The target is the bacterial chemotaxis protein CheW.

Target sequence: MEYLVFTMVGEEFGVPISQVKEILKTGPVSPLPRAPEFVDGIMRVRNHSIVVLDLRKHFGLPVVASHPADNVVVMRHDKLIFGCLVDSVVDVVNLSSPQVDAGLRGVTHFIDKKLIEGVALHGKRTIILVNVGCILNHDEKYKLEQLER

Starting minibinder sequence: GKEEEEIEEFAEKTIELLKEGDEEKVINLVKEFPKRFSSQSSKATFIRLFLKKYRENPDLDDSKYSYFFFLNQ

All structures and outcomes here are computed predictions, not measurements.

## Variant 1: Q40Y, F70Y, N72Y

Binder Gln40 rests on target Ile17 and Phe70 on target Glu22, while Asn72 hydrogen-bonds to the target backbone at Ile17, Ser18, Val20 and Lys21. With tyrosine at all three, the modelled interaction gets much weaker. Tyr40 adds contact with target Ser18 and Tyr70 bonds to target Arg46, but Tyr72 loses the asparagine's hydrogen bonds, probably because its ring cannot fit as close. The starting design remains the baseline.

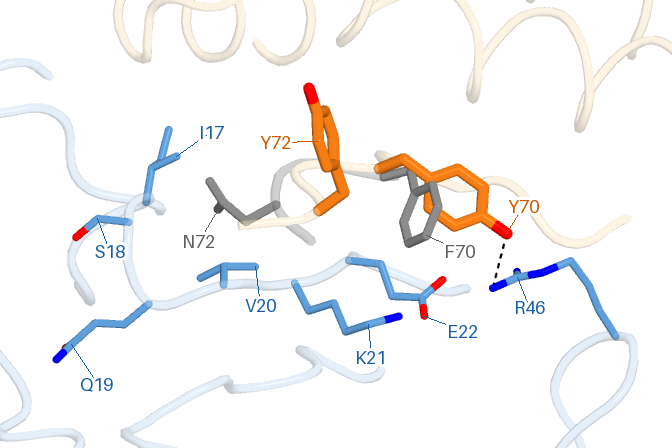
N72Y and F70Y near target Ile17 to Glu22 and Arg46, with old side chains gray, new ones orange and target residues blue. Each close-up shows one of several predicted models, with close polar atoms joined by dashes; the text follows the consensus of the predictions, so the two can differ.

## Variant 2: Q40D, F70V, Q73L

Gln40 and Phe70 again give way, along with Gln73, whose backbone bonds to target Arg76. This variant comes out ahead in the prediction and becomes the baseline. All three positions keep their partners. Elsewhere, binder Ile47 reaches target Leu4 and Asp61 bonds to target Lys25, while Asn72 leaves target Ser18. Valine favors strands and may suit position 70, but no replacement can be credited alone.

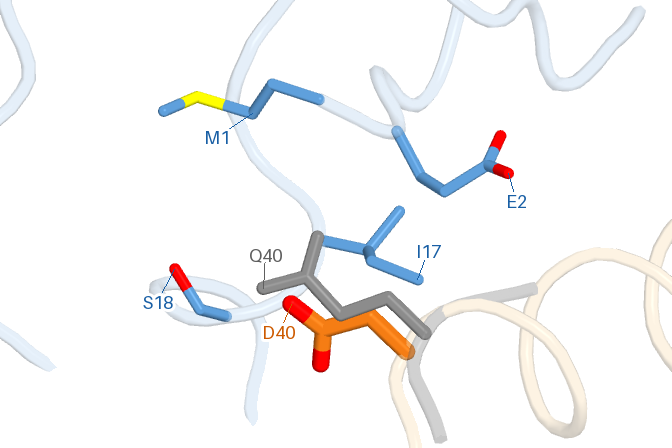
Q40D with target Glu2, Ile17 and Ser18.

## Variant 3: T45S, D61K, F69L

Thr45 has no lasting target contact, Asp61 forms a salt bridge with target Lys25, and Phe69 pairs with and lies against target Ile23. The replacements are predicted to be harmless, and the baseline stays. The salt bridge and ring contact disappear, but the backbone hydrogen bonds at 61 and 69 survive, suggesting that these matter more.

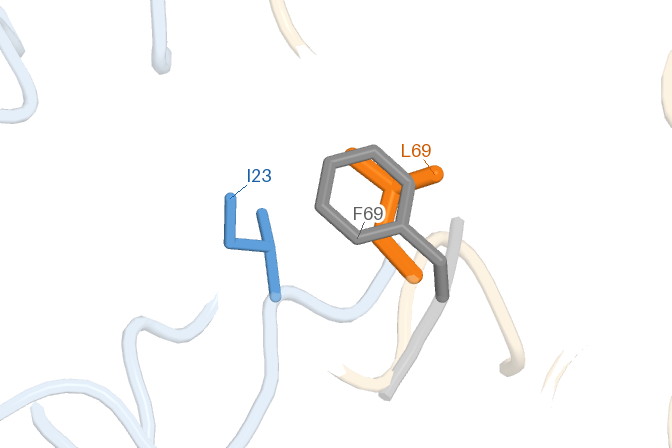
F69L beside target Ile23.

## Variant 4: I27V, S41K, F50Y, Y67F

Ile27 touches target Arg46, Ser41 grazes target Glu2, and Phe50 makes no steady contact. Tyr67 lies against target Leu24, Val45 and Arg46, bonding to the Arg46 backbone. The modelled interaction gets stronger, making this the new baseline.

Phe67 settles among target Ile23, Lys25, Asn71 and Val89 and pairs with the Lys25 backbone, while binder Ser63 also bonds to Lys25. Without a hydroxyl to satisfy, the ring may fit this partly hydrophobic site better. The other replaced positions change their contacts little, which points to Y67F without isolating it.

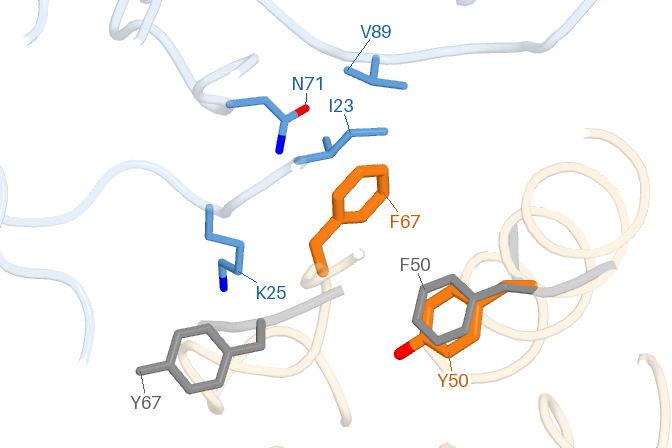
Y67F and F50Y with target Ile23, Lys25, Asn71 and Val89, the old binder overlaid on the new pose.

## Variant 5: L18V, L29T, L73N

Binder Leu18 and Leu29 have no regular partner on the target, and Leu73 bonds to target Arg76 through its backbone. The prediction is essentially unchanged, so the baseline stands. Asn73 keeps that bond, which needs no particular side chain, though binder Leu51 loses touch with target Asp91.

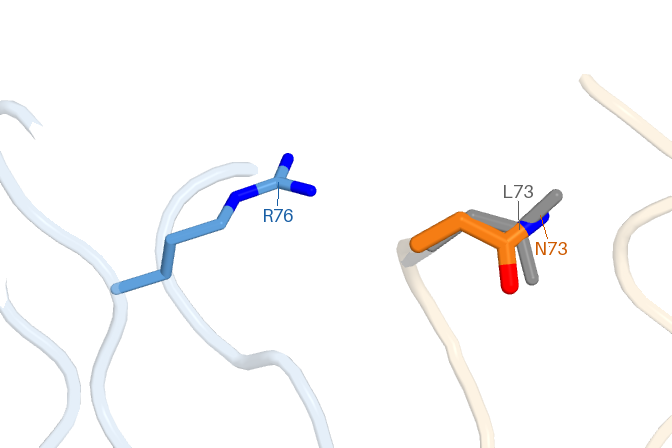
L73N next to target Arg76.

## Variant 6: D61Q, N72D, L73E

Asp61 holds target Lys25 by a salt bridge and a backbone bond. Asn72 bonds to the target backbone at Ile17, Val20 and Lys21, and both it and Leu73 contact target Arg76. Together the replacements are predicted to be helpful, and they enter the baseline.

Asp72 gives up the bonds to Ile17 and Val20, keeps the Lys21 pairing and forms a salt bridge with Arg76. An acid plausibly suits these basic neighbors, although Glu73 only skims them. Gln61 keeps just its backbone bond, and binder Lys43 and Ile47 now reach target Ile17.

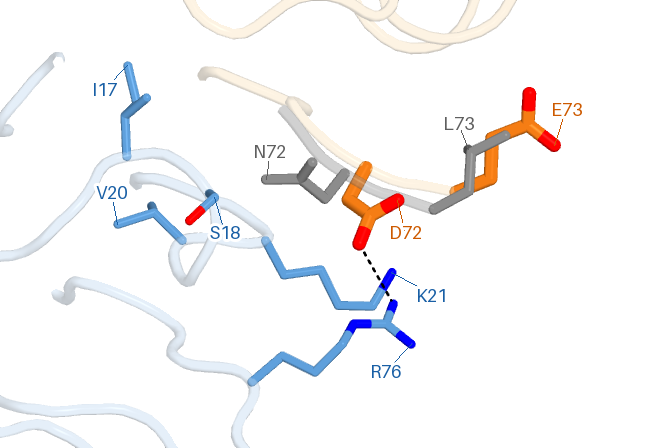
N72D and L73E with target Ile17, Ser18, Val20, Lys21 and Arg76.

## Variant 7: A44G, F69L, L71F

Ala44 sits against target Glu2 and Val92, and Phe69 pairs with target Ile23. Leu71 touches target Val20 and pairs with Lys21. The variant falls far behind in the prediction and is dropped. Gly44 scarcely reaches the target, and the backbone pairing at 69 and 71 is gone. Since F69L was tolerated in variant 3, the likelier causes are a bulky ring at 71 or a helix-loosening glycine at 44.

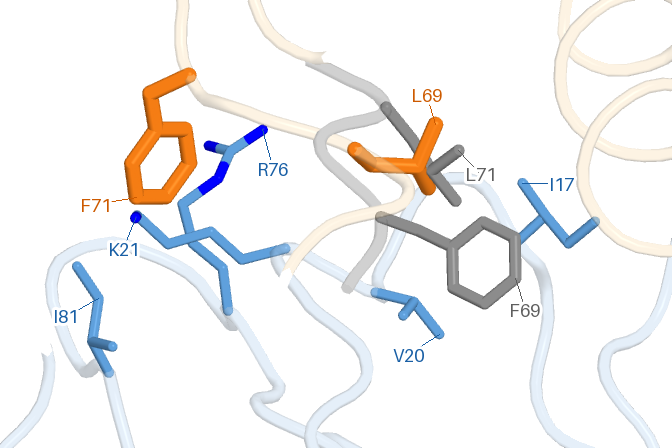
L71F and F69L with target Ile17, Val20, Lys21 and Arg76, the old binder overlaid on the new pose.

## Variant 8: L51V, F67Y, F68K, L71M

Leu51 contacts target Asp91, Phe67 occupies the site by target Ile23 and Val89, Phe68 covers target Leu24 and Arg46, and Leu71 meets target Val20. Replacing them is predicted to be very harmful, and the baseline is kept. No reliable binding pose emerges, so the cause is uncertain. Lys68 would put a positive charge near Arg46, and Tyr67 restores a hydroxyl to a partly hydrophobic site.

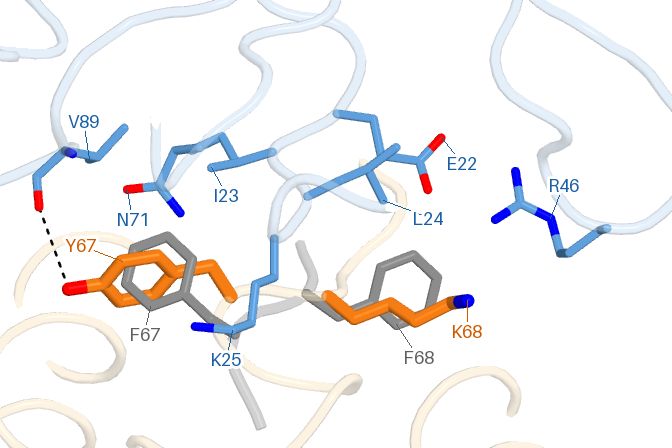
F67Y and F68K with target Glu22 to Lys25, Arg46, Asn71 and Val89.

## Variant 9: Q61K, F68H, E73N

Gln61 bonds through its backbone to target Lys25, Phe68 rests on target Leu24 and Arg46, and Glu73 is only loosely engaged. The modelled interaction stays about level, and the baseline does not change. His68 keeps both partners and adds a hydrogen bond to Arg46, so a polar ring seems able to do the job. Lys61 retains its bond, and the Asn73 backbone finds target Lys21.

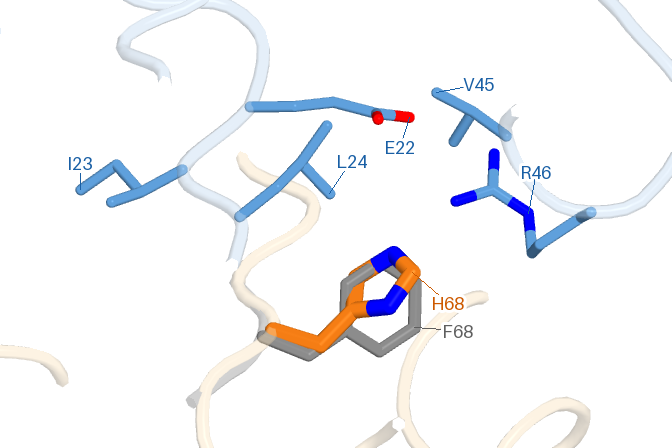
F68H with target Leu24, Val45 and Arg46.

## Variant 10: K43S, R55K, S63D, F67S

Lys43 leans on target Ile17, and Arg55 bonds to the backbone of target Val90. Ser63 and Phe67 both bond to target Lys25, with the ring also touching target Ile23, Asn71 and Val89. Here the modelled interaction weakens sharply, leaving the baseline in place. All four new residues make only glancing contact, and binder Gln61 lets go of Lys25. Serine is probably too small to fill the ring's site, though the other losses may contribute.

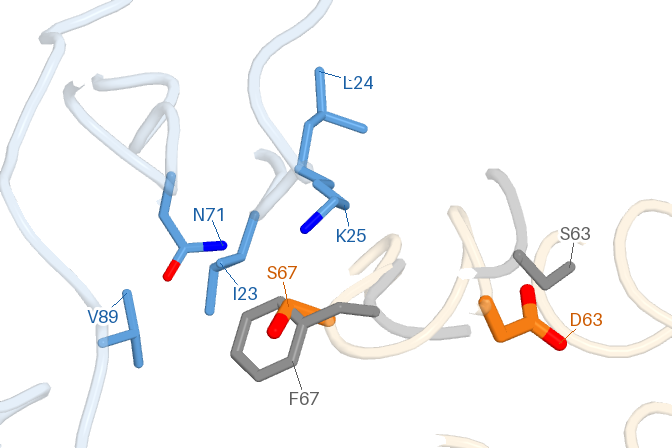
F67S and S63D with target Ile23, Leu24, Lys25, Asn71 and Val89.

## Variant 11: D40Q, K53L, D72N

Asp40 touches target Ile17 and Ser18, Lys53 has no steady partner, and Asp72 forms the salt bridge with target Arg76. The variant comes out far behind in the prediction and is set aside. Gln40 gains a bond to the Ser18 backbone, and Asn72 recovers those to target Ile17 and Val20. However, the salt bridge goes, as does binder Phe67's contact with target Val89. The acidic side chains may be worth more than the added hydrogen bonds.

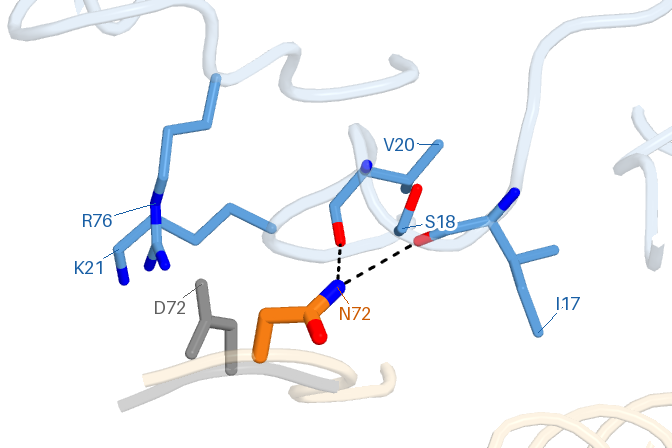
D72N with target Ile17, Ser18, Val20, Lys21 and Arg76.

## Variant 12: K43L, L71K, D72N

Lys43 lies on target Ile17, Leu71 on target Val20, and Asp72 against target Lys21 and Arg76. A large loss is predicted, so none of these replacements is kept. Leu43 still touches Ile17, and Lys71 bonds to the target backbone at Ile17 and Ser18. But Asn72 disengages, and binder residues 61, 63 and 67 lose their bonds to target Lys25. Making the tail more positive beside basic target residues may unsettle the whole strand.

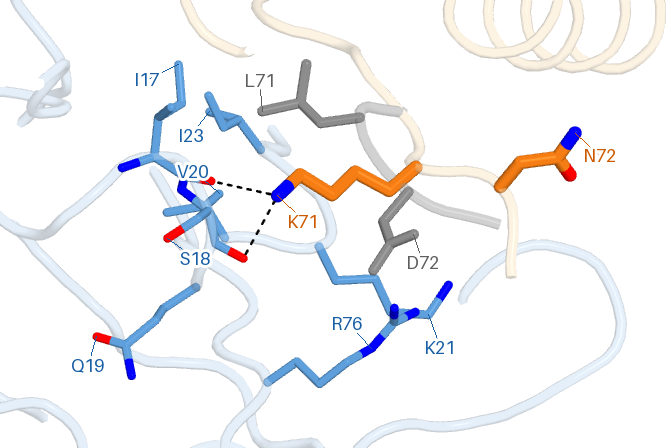
L71K and D72N with target Ile17 to Lys21, Ile23 and Arg76.

## Variant 13: K43Q, I47E, L71I

Lys43 and Ile47 share target Ile17, Ile47 also meets target Val92, and Leu71 touches target Val20. The change is predicted to be strongly harmful, and the baseline holds. The complex cannot be placed with confidence. A plausible cause is Glu47, which would bury a charge against hydrophobic side chains.

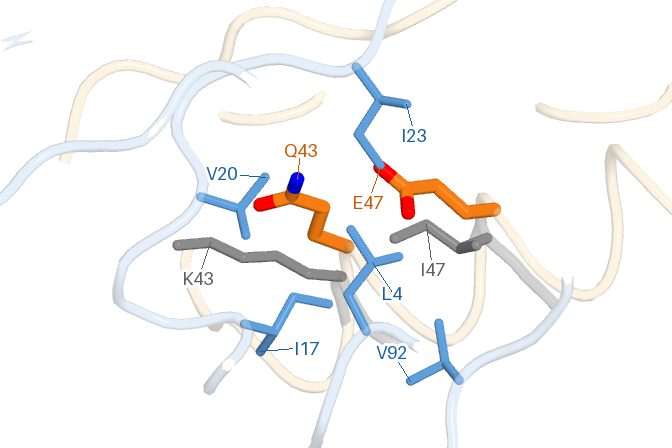
I47E and K43Q with target Leu4, Ile17, Val20, Ile23 and Val92, the variant overlaid on the earlier design's pose.

## Variant 14: D40E, R48A, L51Y

Asp40 sits by target Ile17 and Ser18, Arg48 forms a salt bridge with target Glu2, and Leu51 touches target Asp91. The modelled interaction gets far weaker, and the variant is discarded. There is no trustworthy pose to inspect, but alanine cannot make the salt bridge, and tyrosine may crowd the helix against the target.

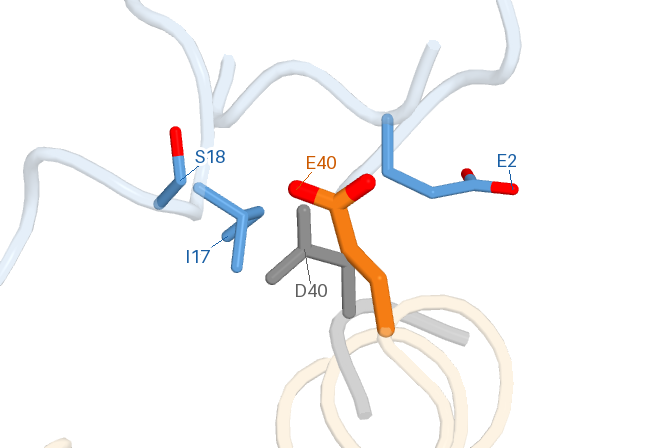
D40E with target Glu2, Ile17 and Ser18.

## Variant 15: K43E, F69M, E73M

Lys43 contacts target Ile17, Phe69 lies along target Ile23, and Glu73 brushes target Lys21 and Arg76. In the prediction this variant trails the baseline by a wide margin and is not adopted. Met69 keeps only its backbone bond, as leucine did harmlessly in variant 3, and Met73 makes no stable contact. Glu43 draws back from Ile17, and binder Asp40 leaves target Ile17 and Ser18. Repulsion between these two binder acids may disturb that end of the helix.

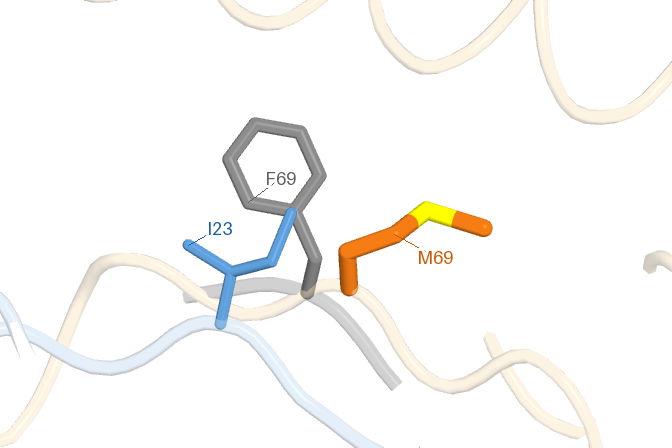
F69M beside target Ile23.

## Variant 16: D40Y, A44M, S66Q, V70R

Asp40 meets target Ile17 and Ser18, and Ala44 fits against target Glu2 and Val92. Ser66 grazes target Lys25, and Val70 rests on target Glu22. These replacements are predicted to be very harmful and are not carried forward. No dependable pose results. All four side chains grow, and methionine in particular may not fit the space that alanine occupies.

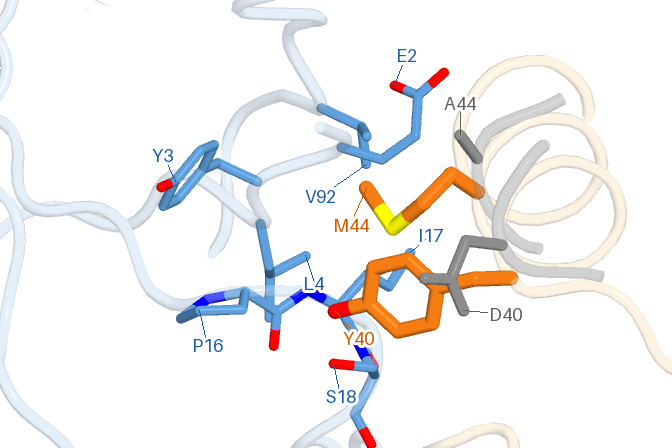
A44M and D40Y with target Glu2, Leu4, Ile17, Ser18 and Val92, the variant overlaid on the earlier design's pose.

## Variant 17: F67Y, V70F, E73Q

Three positions revert to their starting residues: Phe67 by target Ile23, Lys25, Asn71 and Val89, Val70 on target Glu22, and Glu73 near target Lys21 and Arg76. The modelled interaction becomes much weaker, so the baseline is retained. Tyr67 keeps only Ile23. Phe70 reaches target Arg46 while binder Phe68 loses it, and binder Phe69 no longer pairs with Ile23. The hydroxyl at 67, the bulk at 70 or both probably shift the strand.

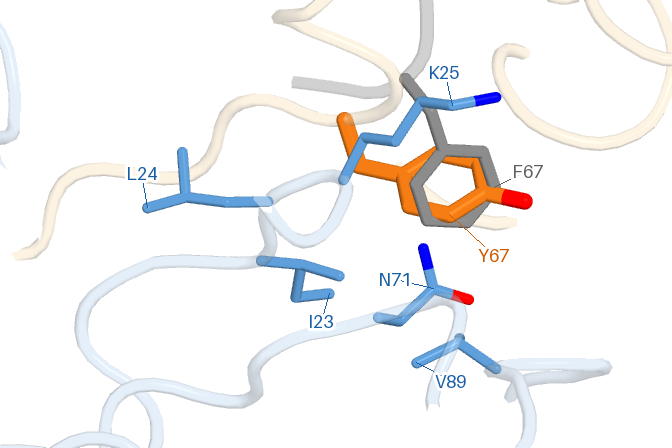
F67Y with target Ile23, Leu24, Lys25, Asn71 and Val89.

## Variant 18: A44G, Q61M, V70A

Ala44 touches target Glu2 and Val92, Gln61 bonds to target Lys25, and Val70 contacts target Glu22. The variant ends up far behind in the prediction and is rejected. Each new residue hardly meets the target, and binder Asp72 loses its pairing with target Lys21. Glycine in a helix and alanine in a strand may each weaken local structure as well as removing contact.

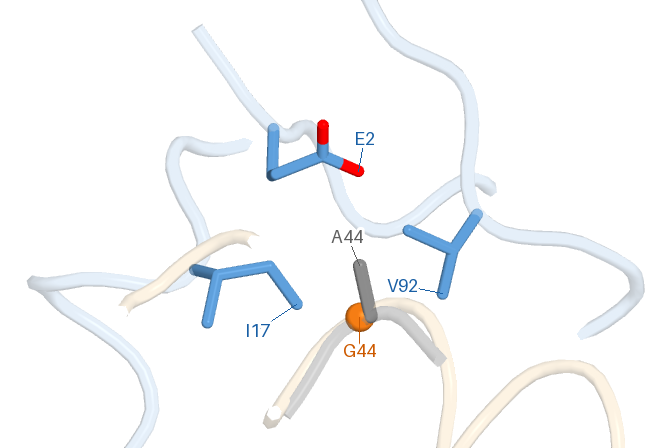
A44G with target Glu2, Ile17 and Val92.

## What the predictions favor

The best design is variant 6, which accumulates the replacements of variants 2, 4 and 6 and comes out far ahead of the start in the prediction.

Final sequence: GKEEEEIEEFAEKTIELLKEGDEEKVVNLVKEFPKRFSSDKSKATFIRLYLKKYRENPDLQDSKYSFFFVLDE

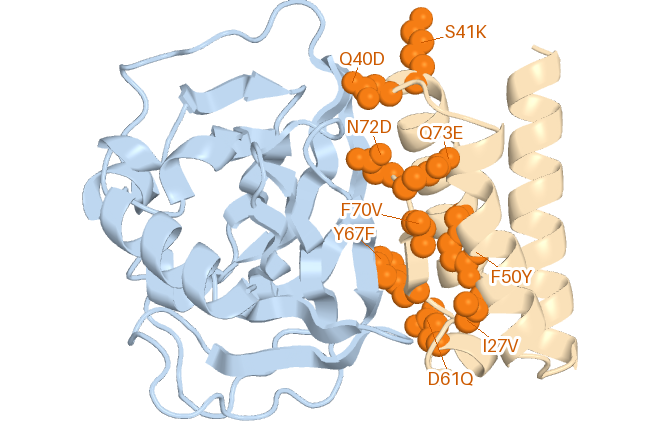
The final complex, with the target pale blue, the binder pale orange and side chains that differ from the start as orange spheres.

Because replacements always came in groups, the preferences at single positions are inferences. The predictions favor a binder strand and tail, residues 67 to 72, paired with the target backbone from Lys21 to Lys25. They favor phenylalanine at 67 by target Ile23 and Val89, a ring at 68 over target Leu24 and Arg46, valine at 70, leucine at 71 by target Val20, and aspartate at 72 facing target Arg76. Positions 61 and 73 accept varied side chains, and 69 can take leucine if its backbone pairing holds.

On the binder's third helix, the favored set is Asp40 and Lys43 by target Ile17, a small Ala44 against target Val92, a hydrophobic Ile47 touching both, and Arg48 opposite target Glu2.

The predictions argue against tyrosine or serine at 67, glycine or bulk at 44, an acid at 43 or 47, lysine at 68 or 71, and removing the acid at 72. Extra hydrogen bonds do not appear to make up for lost strand pairing or hydrophobic fit.